# A nanobody against a DinB family protein

The target is a DinB family protein from a Dehalococcoidia bacterium.

Target sequence: MLNPEIEVLLGRAATARFQLWSLVAVLEDGHFDQRAEGDTWSVREHLAHVAAVDRVTVEIVEALAGPRLDLSPFLALREPRRLDALADPGGVQAAAPHAREVVVERLRSLSPELLSIEVVLPARDAWSAPVSMQLRSYLAEWASHDTHHEAAIREAVRTSISPAALALAARSRR

Starting nanobody (the binder), numbered sequentially along the chain: DVQLQASGGGSVQAGGSLRLSCVASQNIPENAFLGWYRQVPGSQRERVALIHGDGTDYAGSVEGRFTISRDNAKNSIYLQMNNLKPEDSAVYYCRAFYYRQYWGQGTQVTVSS

Computed backbone of the complex, before any changes:
Amino acid sequence: MLNPEIEVLLGRAATARFQLWSLVAVLEDGHFDQRAEGDTWSVREHLAHVAAVDRVTVEIVEALAGPRLDLSPFLALREPRRLDALADPGGVQAAAPHAREVVVERLRSLSPELLSIEVVLPARDAWSAPVSMQLRSYLAEWASHDTHHEAAIREAVRTSISPAALALAARSRR
Amino acid sequence: DVQLQASGGGSVQAGGSLRLSCVASQNIPENAFLGWYRQVPGSQRERVALIHGDGTDYAGSVEGRFTISRDNAKNSIYLQMNNLKPEDSAVYYCRAFYYRQYWGQGTQVTVSS
Repeated sequence: MLNPEIEVLLGRAATARFQLWSLVAVLEDGHFDQRAEGDTWSVREHLAHVAAVDRVTVEIVEALAGPRLDLSPFLALREPRRLDALADPGGVQAAAPHAREVVVERLRSLSPELLSIEVVLPARDAWSAPVSMQLRSYLAEWASHDTHHEAAIREAVRTSISPAALALAARSRR
Repeated sequence: DVQLQASGGGSVQAGGSLRLSCVASQNIPENAFLGWYRQVPGSQRERVALIHGDGTDYAGSVEGRFTISRDNAKNSIYLQMNNLKPEDSAVYYCRAFYYRQYWGQGTQVTVSS
């Protein structure tokens, strides 16, 4: 069963993932422990988080049971302490494709009515309020999520990576 | 899953040449990133050469001496190594990357002075 709204989001996610993996394809072992100035996460941690976000998205979708879902328990599962020490790039590169396949299949089976369910993100601090949005808005942010981590990884390796290697990664954008 | 089998290593005197080959068990997608890496025990694995489409990148230490190429009809990746130096001695690994990475088992290259 084909849902046009979901297929648009999956297309965006596939493009973002392809661009992320094109960058990862040109990285060397020494890049994965680097971090951008002011970033608390290394390249390795960004990649582990990318895989975790796909897994958590499946859990969110599977927990939809009423008109409203609090996302706080699910978002906590993406914290760096919970991402495991994926000790090498191979571990993340193996785990992330599987997690992506699972979430794509699950989203394709999602009833269109569920896209209107309210999801609530926790308050950032004691002075802010929780944020509500429809599931479709959350999934739209999910669909572009890899782009944010690609940018962080690119900044982390900007001075250490070969310009020719970056040019090879950029050719994949076409 | 794709399996990569690397071969062509061996012993050669400085100034000599070797050609490494890597054969894939399935078609290699046109937009895959293909490369050769090398490792000396106790050190990190170093990228030697990378090919994607018609573009290439080489480590500075091998530029001008090594050439990476691919033959899609044979599902093969090659590394032509000329003017070899003792510093080039290592285990050489081929790699294919297309949403997932695959490594060959490595082939030893030893360059005597």

Every structure and binding outcome here comes from computation rather than experiment.

## Round 1: D57W

We begin with D57W in the binder's CDR2, and the predicted call is reduced binding. In the starting design, our first baseline, D57 hydrogen-bonds to target S162 and rests against A164 and A165 in a target helix. The mutant has no reliable bound model, so its contacts are unknown. A large indole probably fits poorly where a small acid lay close to the helix.

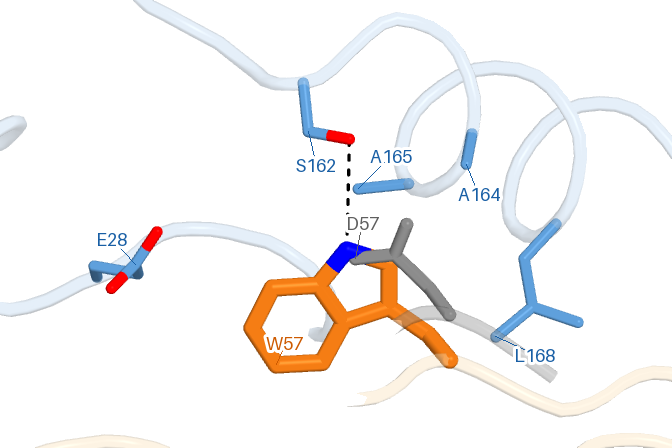
D57W near target S162, A164 and A165, with the old side chain in gray, the new one in orange and target residues in blue. Throughout, dashed lines are the polar contacts of just the one model drawn; the text follows the consensus of the predictions, so the two can differ.

## Round 2: G55E

The CDR2 mutant G55E has diminished predicted binding. Binder G55 only grazes target L168 and R171. A glutamate might seem a natural partner for that arginine, but no trustworthy complex emerges. The loop may need glycine's backbone freedom, or may lack room for a side chain here.

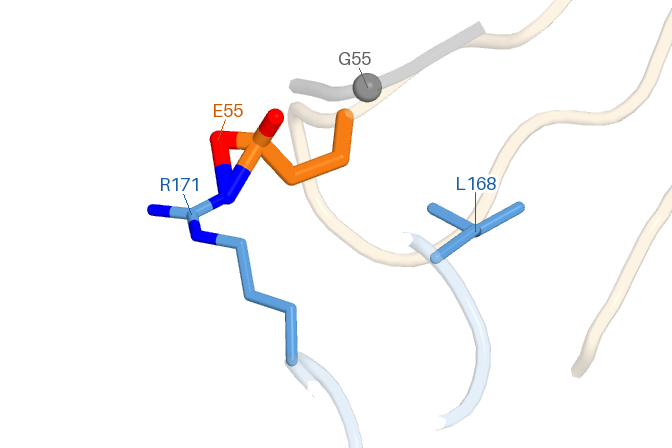
G55E with target L168 and R171.

## Round 3: F97T

Against the baseline, F97T in CDR3 likely loses on binding. Binder F97 lies on target W21, V24 and A25, a hydrophobic patch on a helix. With threonine, the model cannot place the binder with confidence. A short, partly polar side chain presumably covers too little of that patch.

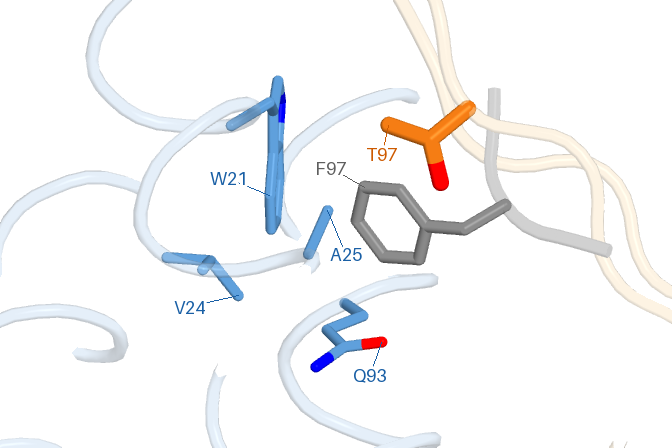
F97T with target W21, V24, A25 and Q93.

## Round 4: F33L

The CDR1 variant F33L gives a predicted loss of affinity. Binder F33 touches two stretches of the target at once: S22, A25 and V26 on one helix, and L168 and A169 near the C-terminus. Leucine keeps the hydrophobic character but yields no dependable pose, suggesting that spanning these stretches takes the breadth of a ring.

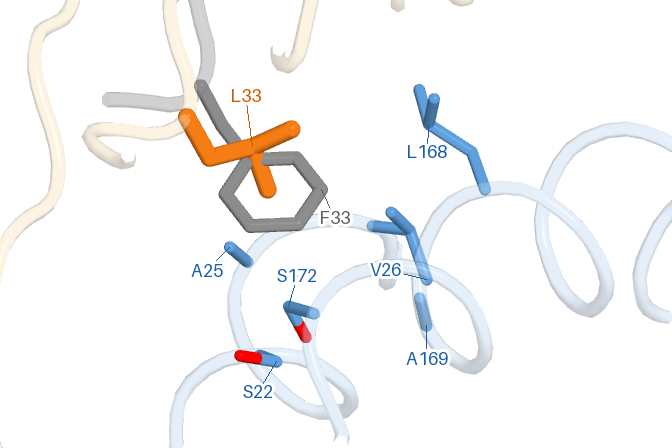
F33L with target S22, A25, V26, L168 and A169.

## Round 5: L50F

Next comes L50F in CDR2, which is predicted to reduce binding. Binder L50 nestles against target V26 and L168, both of which F33 also touches. The mutant's placement is uncertain. Phenylalanine suits the nonpolar chemistry, so the likelier problem is shape: a second ring may crowd this spot.

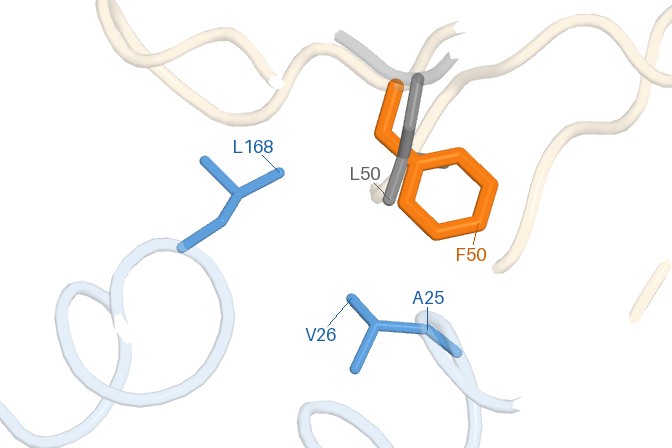
L50F with target A25, V26 and L168.

## Round 6: F33S

With F33S, modelled target binding is diminished. Serine removes the binder ring that bridges the target's S22–V26 stretch and L168, and again no convincing complex forms. Together with round 4, this points to a need for substantial nonpolar surface at position 33.

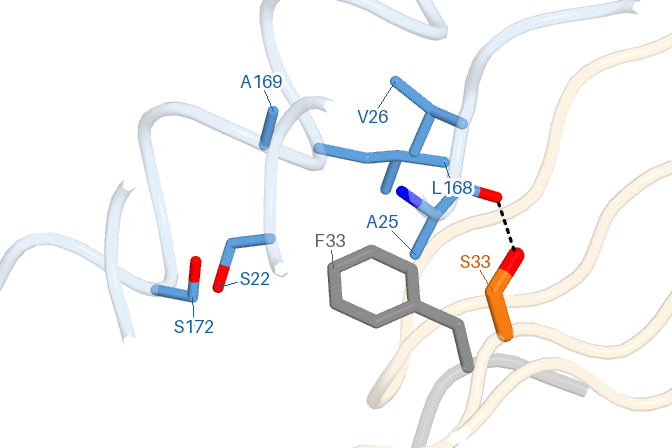
F33S with target S22, A25, V26, L168 and A169.

## Round 7: Y99G

Compared with the baseline, Y99G in CDR3 likely wins on binding. Binder Y99 only brushes target F18, W21, Q93 and P97, while G99 keeps a faint touch on W21 and P97. Elsewhere, binder framework residue R47 loses its backbone hydrogen bond to target E28.

These contacts do not explain the gain. Perhaps removing a bulky, underused ring lets CDR3 settle more comfortably. Y99G enters the baseline.

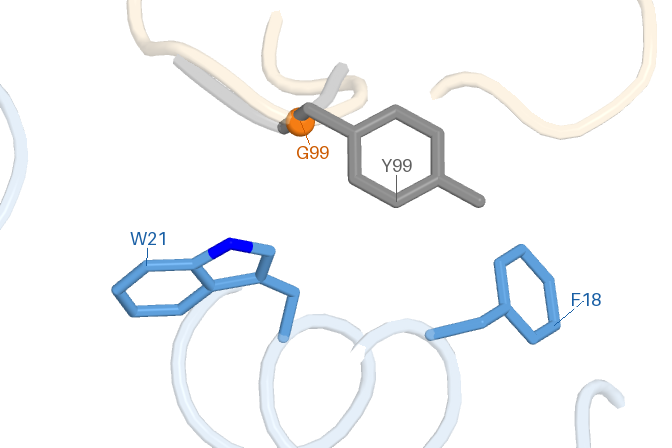
Y99G with target F18 and W21.

## Round 8: F33L and G99F

Combining F33L with G99F brings a large predicted loss of affinity. The binder gives up its bridging ring at 33 and regains a ring at 99, beside target W21 and P97, and no credible pose results. F33L was unfavorable alone, and G99F restores bulk whose removal helped. Both may contribute, but this round cannot divide the blame.

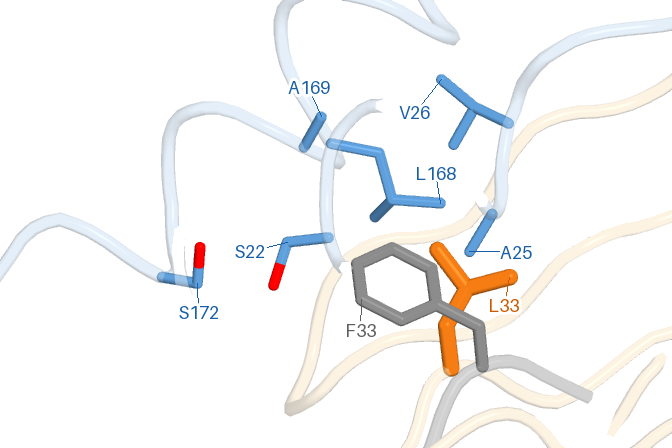
F33L with target S22, A25, V26, L168 and A169.

## Round 9: D54H

For D54H in CDR2, the prediction is reduced binding. Binder D54 forms a salt bridge with target R171, whereas the mostly neutral histidine hardly reaches it. Binder H52 gains packing against target S172, but that does not compensate. In this pose, the likely cost is giving up a charge pair without position 54 finding another firm contact.

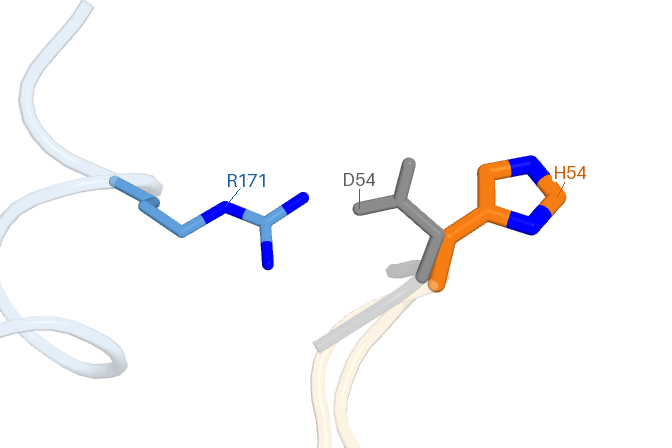
D54H with target R171.

## Round 10: R95N and R100G

The CDR3 double mutant R95N and R100G shows diminished binding in the model. Binder R95 donates a hydrogen bond to the backbone of target A25. Binder R100 leans on target P97 and forms a salt bridge with target E101.

The mutant cannot be positioned reliably. Asparagine is probably too short to stand in for R95, and glycine offers neither packing surface nor charge. Since they change together, we cannot tell which matters more.

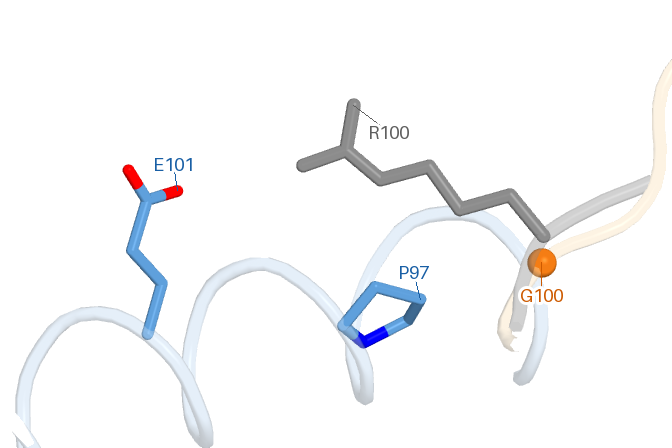
R100G with target P97 and E101.

## Round 11: D57E

Set against the baseline, D57E likely binds better. Binder E57 keeps the packing on target A164 and A165, although the hydrogen bond to S162 is absent from this model, so the contacts offer no clear explanation. Glutamate retains the charge and adds one methylene, which may let it lie more easily along the helix without the bulk of round 1's tryptophan. D57E is carried forward.

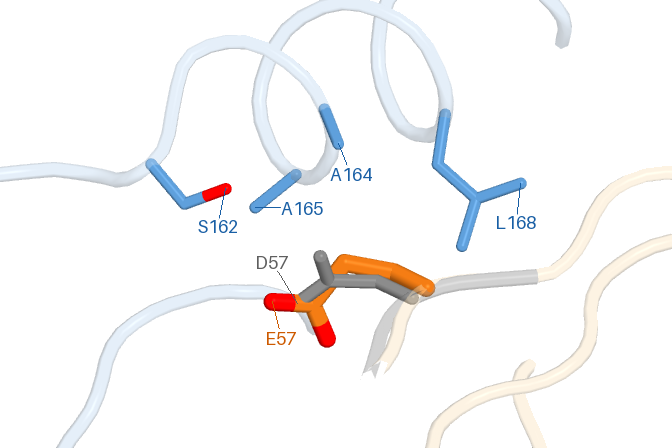
D57E with target S162, A164, A165 and L168.

## Round 12: F33Y

The variant F33Y gives a predicted gain in affinity. Binder Y33 still packs against target S22, A25, V26 and L168. The contact with A169 drops away, and a hydrogen bond to the backbone of L168 appears.

Tyrosine preserves the ring that leucine and serine lack and adds a hydroxyl that finds a partner, which plausibly accounts for the improvement. F33Y joins the baseline.

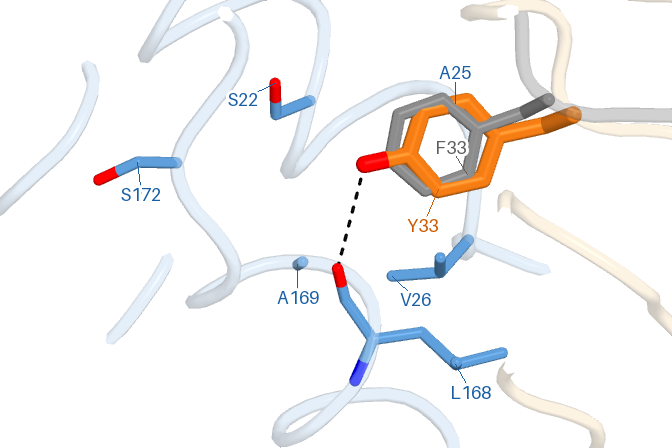
F33Y with target S22, A25, V26, L168 and A169.

## Round 13: G53E and D54R

Here G53E and D54R are made together in CDR2, and the predicted call is enhanced binding. Binder position 53 has no persistent target contact before or after. Position 54 trades its salt bridge with target R171 for packing against L168, a role that arginine's long aliphatic stem can fill. Over in CDR3, binder G99 gains a backbone hydrogen bond to target W21.

That distant change suggests a small shift of the whole binder, and the R171 salt bridge is evidently dispensable in this arrangement. Neither mutation can be credited alone, and both are kept.

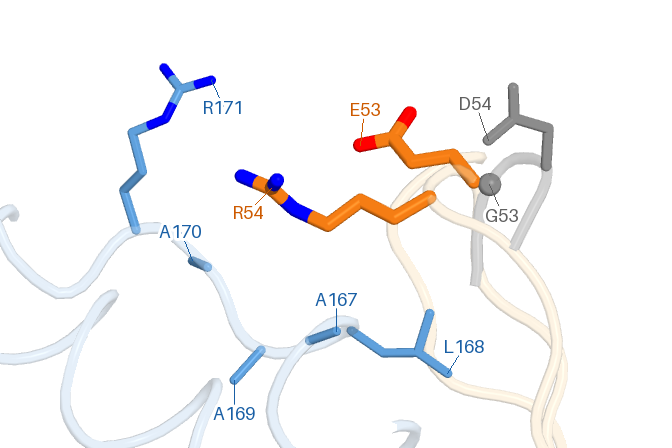
G53E and D54R with target A167 through R171, the old binder laid onto the new pose.

## Round 14: Q101L

The CDR3 mutant Q101L has sharply diminished predicted binding. Binder Q101 hydrogen-bonded to target Q93 in the starting design, but by now it only skims G90 and Q93. L101 packs against Q93, so the added contact does not explain the loss. One possibility is that a hydrophobic side chain is poorly suited to this polar neighbor.

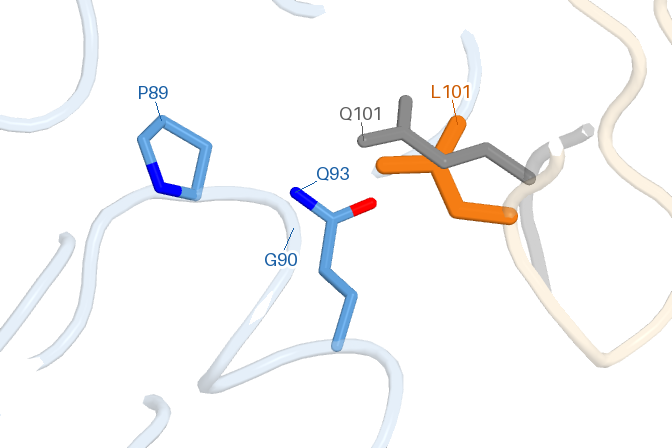
Q101L with target P89, G90 and Q93.

## Round 15: R54D and Q101E

Against the baseline, R54D with Q101E likely ties on binding. Binder D54 makes only slight contact with target L168, where R54 packed, and does not recover the R171 salt bridge. Binder E101 just grazes target Q93.

The tie cautions against crediting round 13 to arginine alone, although the two mutations here could offset each other. It also fits the idea that position 101 tolerates polar side chains better than leucine. The baseline stays unchanged.

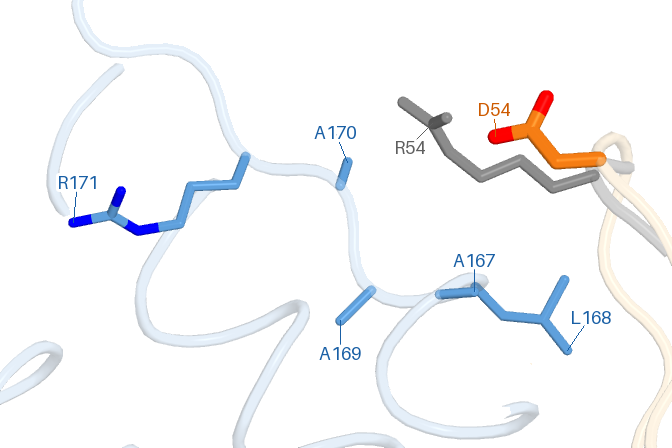
R54D with target A167 through R171.

## Round 16: Y33K

The variant Y33K leads to a large predicted drop in affinity. Binder Y33 supplies both packing across the two target stretches and the hydrogen bond to the L168 backbone. With lysine, no well-defined complex is found. Lysine has length and can donate hydrogen bonds, but it lacks a flat ring and would probably bring a charge into largely nonpolar surroundings.

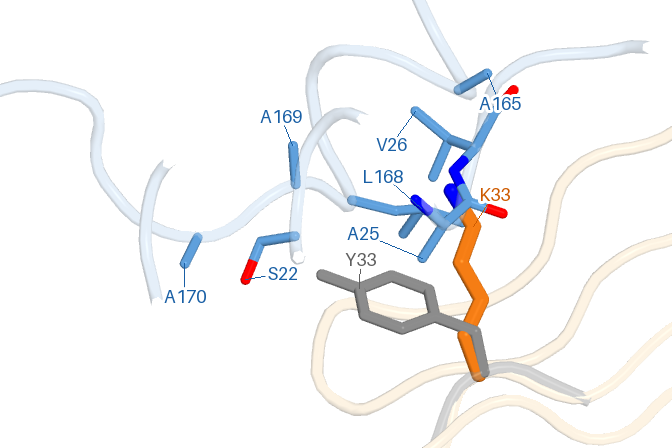
Y33K with target S22, A25, V26 and L168, the variant laid onto the earlier design's pose.

## Round 17: F97Y

We look at F97Y, and the prediction is reduced binding. Binder Y97 keeps target W21 and A25 but exchanges V24 for Q93, and binder G99 loses its backbone hydrogen bond to W21. The hydroxyl may push the ring off part of the hydrophobic patch and disturb CDR3. The same substitution helped at position 33, where it gained a hydrogen bond, but here it gains none.

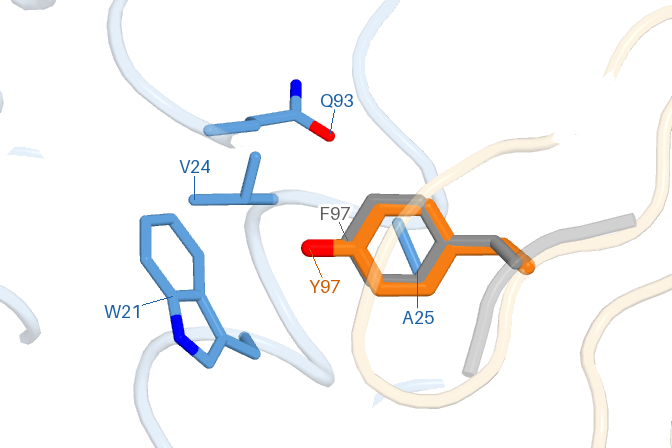
F97Y with target W21, V24, A25 and Q93.

## The final design

The best design is the baseline reached in round 13, carrying F33Y, G53E, D54R, D57E and Y99G. Its predicted binding is far better than that of the start, and the modelled interface is moderately confident.

Final sequence: DVQLQASGGGSVQAGGSLRLSCVASQNIPENAYLGWYRQVPGSQRERVALIHERGTEYAGSVEGRFTISRDNAKNSIYLQMNNLKPEDSAVYYCRAFYGRQYWGQGTQVTVSS

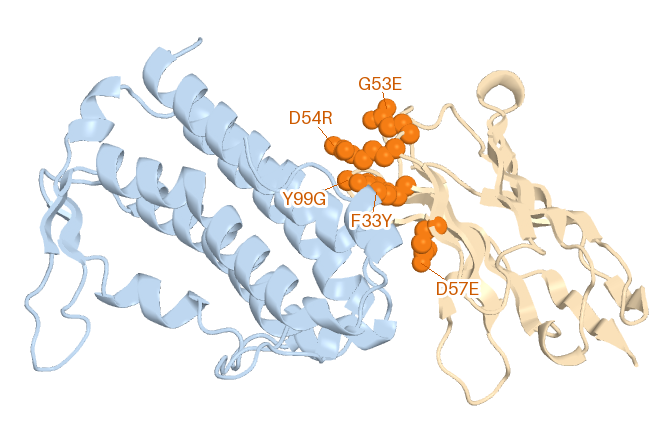
The whole final complex, with the target in pale blue, the binder in pale orange and side chains that differ from the start as orange spheres.

## What this target wants from a binder

The predictions favor a binder that covers the target's W21–V26 helical face and nearby L168 with closely fitted side chains. Binder position 33 does best with an aromatic ring, especially tyrosine, which also bonds to the L168 backbone. Position 97 favors phenylalanine over W21, V24 and A25, and position 50 favors leucine against V26 and L168.

Polar contacts surround this core in the final model. Binder E57 lies on target A164 and A165 and shows the hydrogen bond to S162 that was missing in round 11. Binder R95 bonds to the backbone of target A25. In the binder's framework, R45 forms a salt bridge with target D29, while R47 pairs with E28 and bonds to the V26 backbone, though neither arginine was varied.

Glycine is favored at binder positions 55 and 99, the latter bonding through its backbone to target W21. E53 and R54 are supported only as a pair, and position 101 appears best left polar.

The predictions argue against leucine, serine or lysine at 33, threonine or tyrosine at 97, and added bulk at 50, 55 or 99. They also disfavor histidine at 54, tryptophan at 57, leucine at 101, and removing the arginines at 95 and 100 together.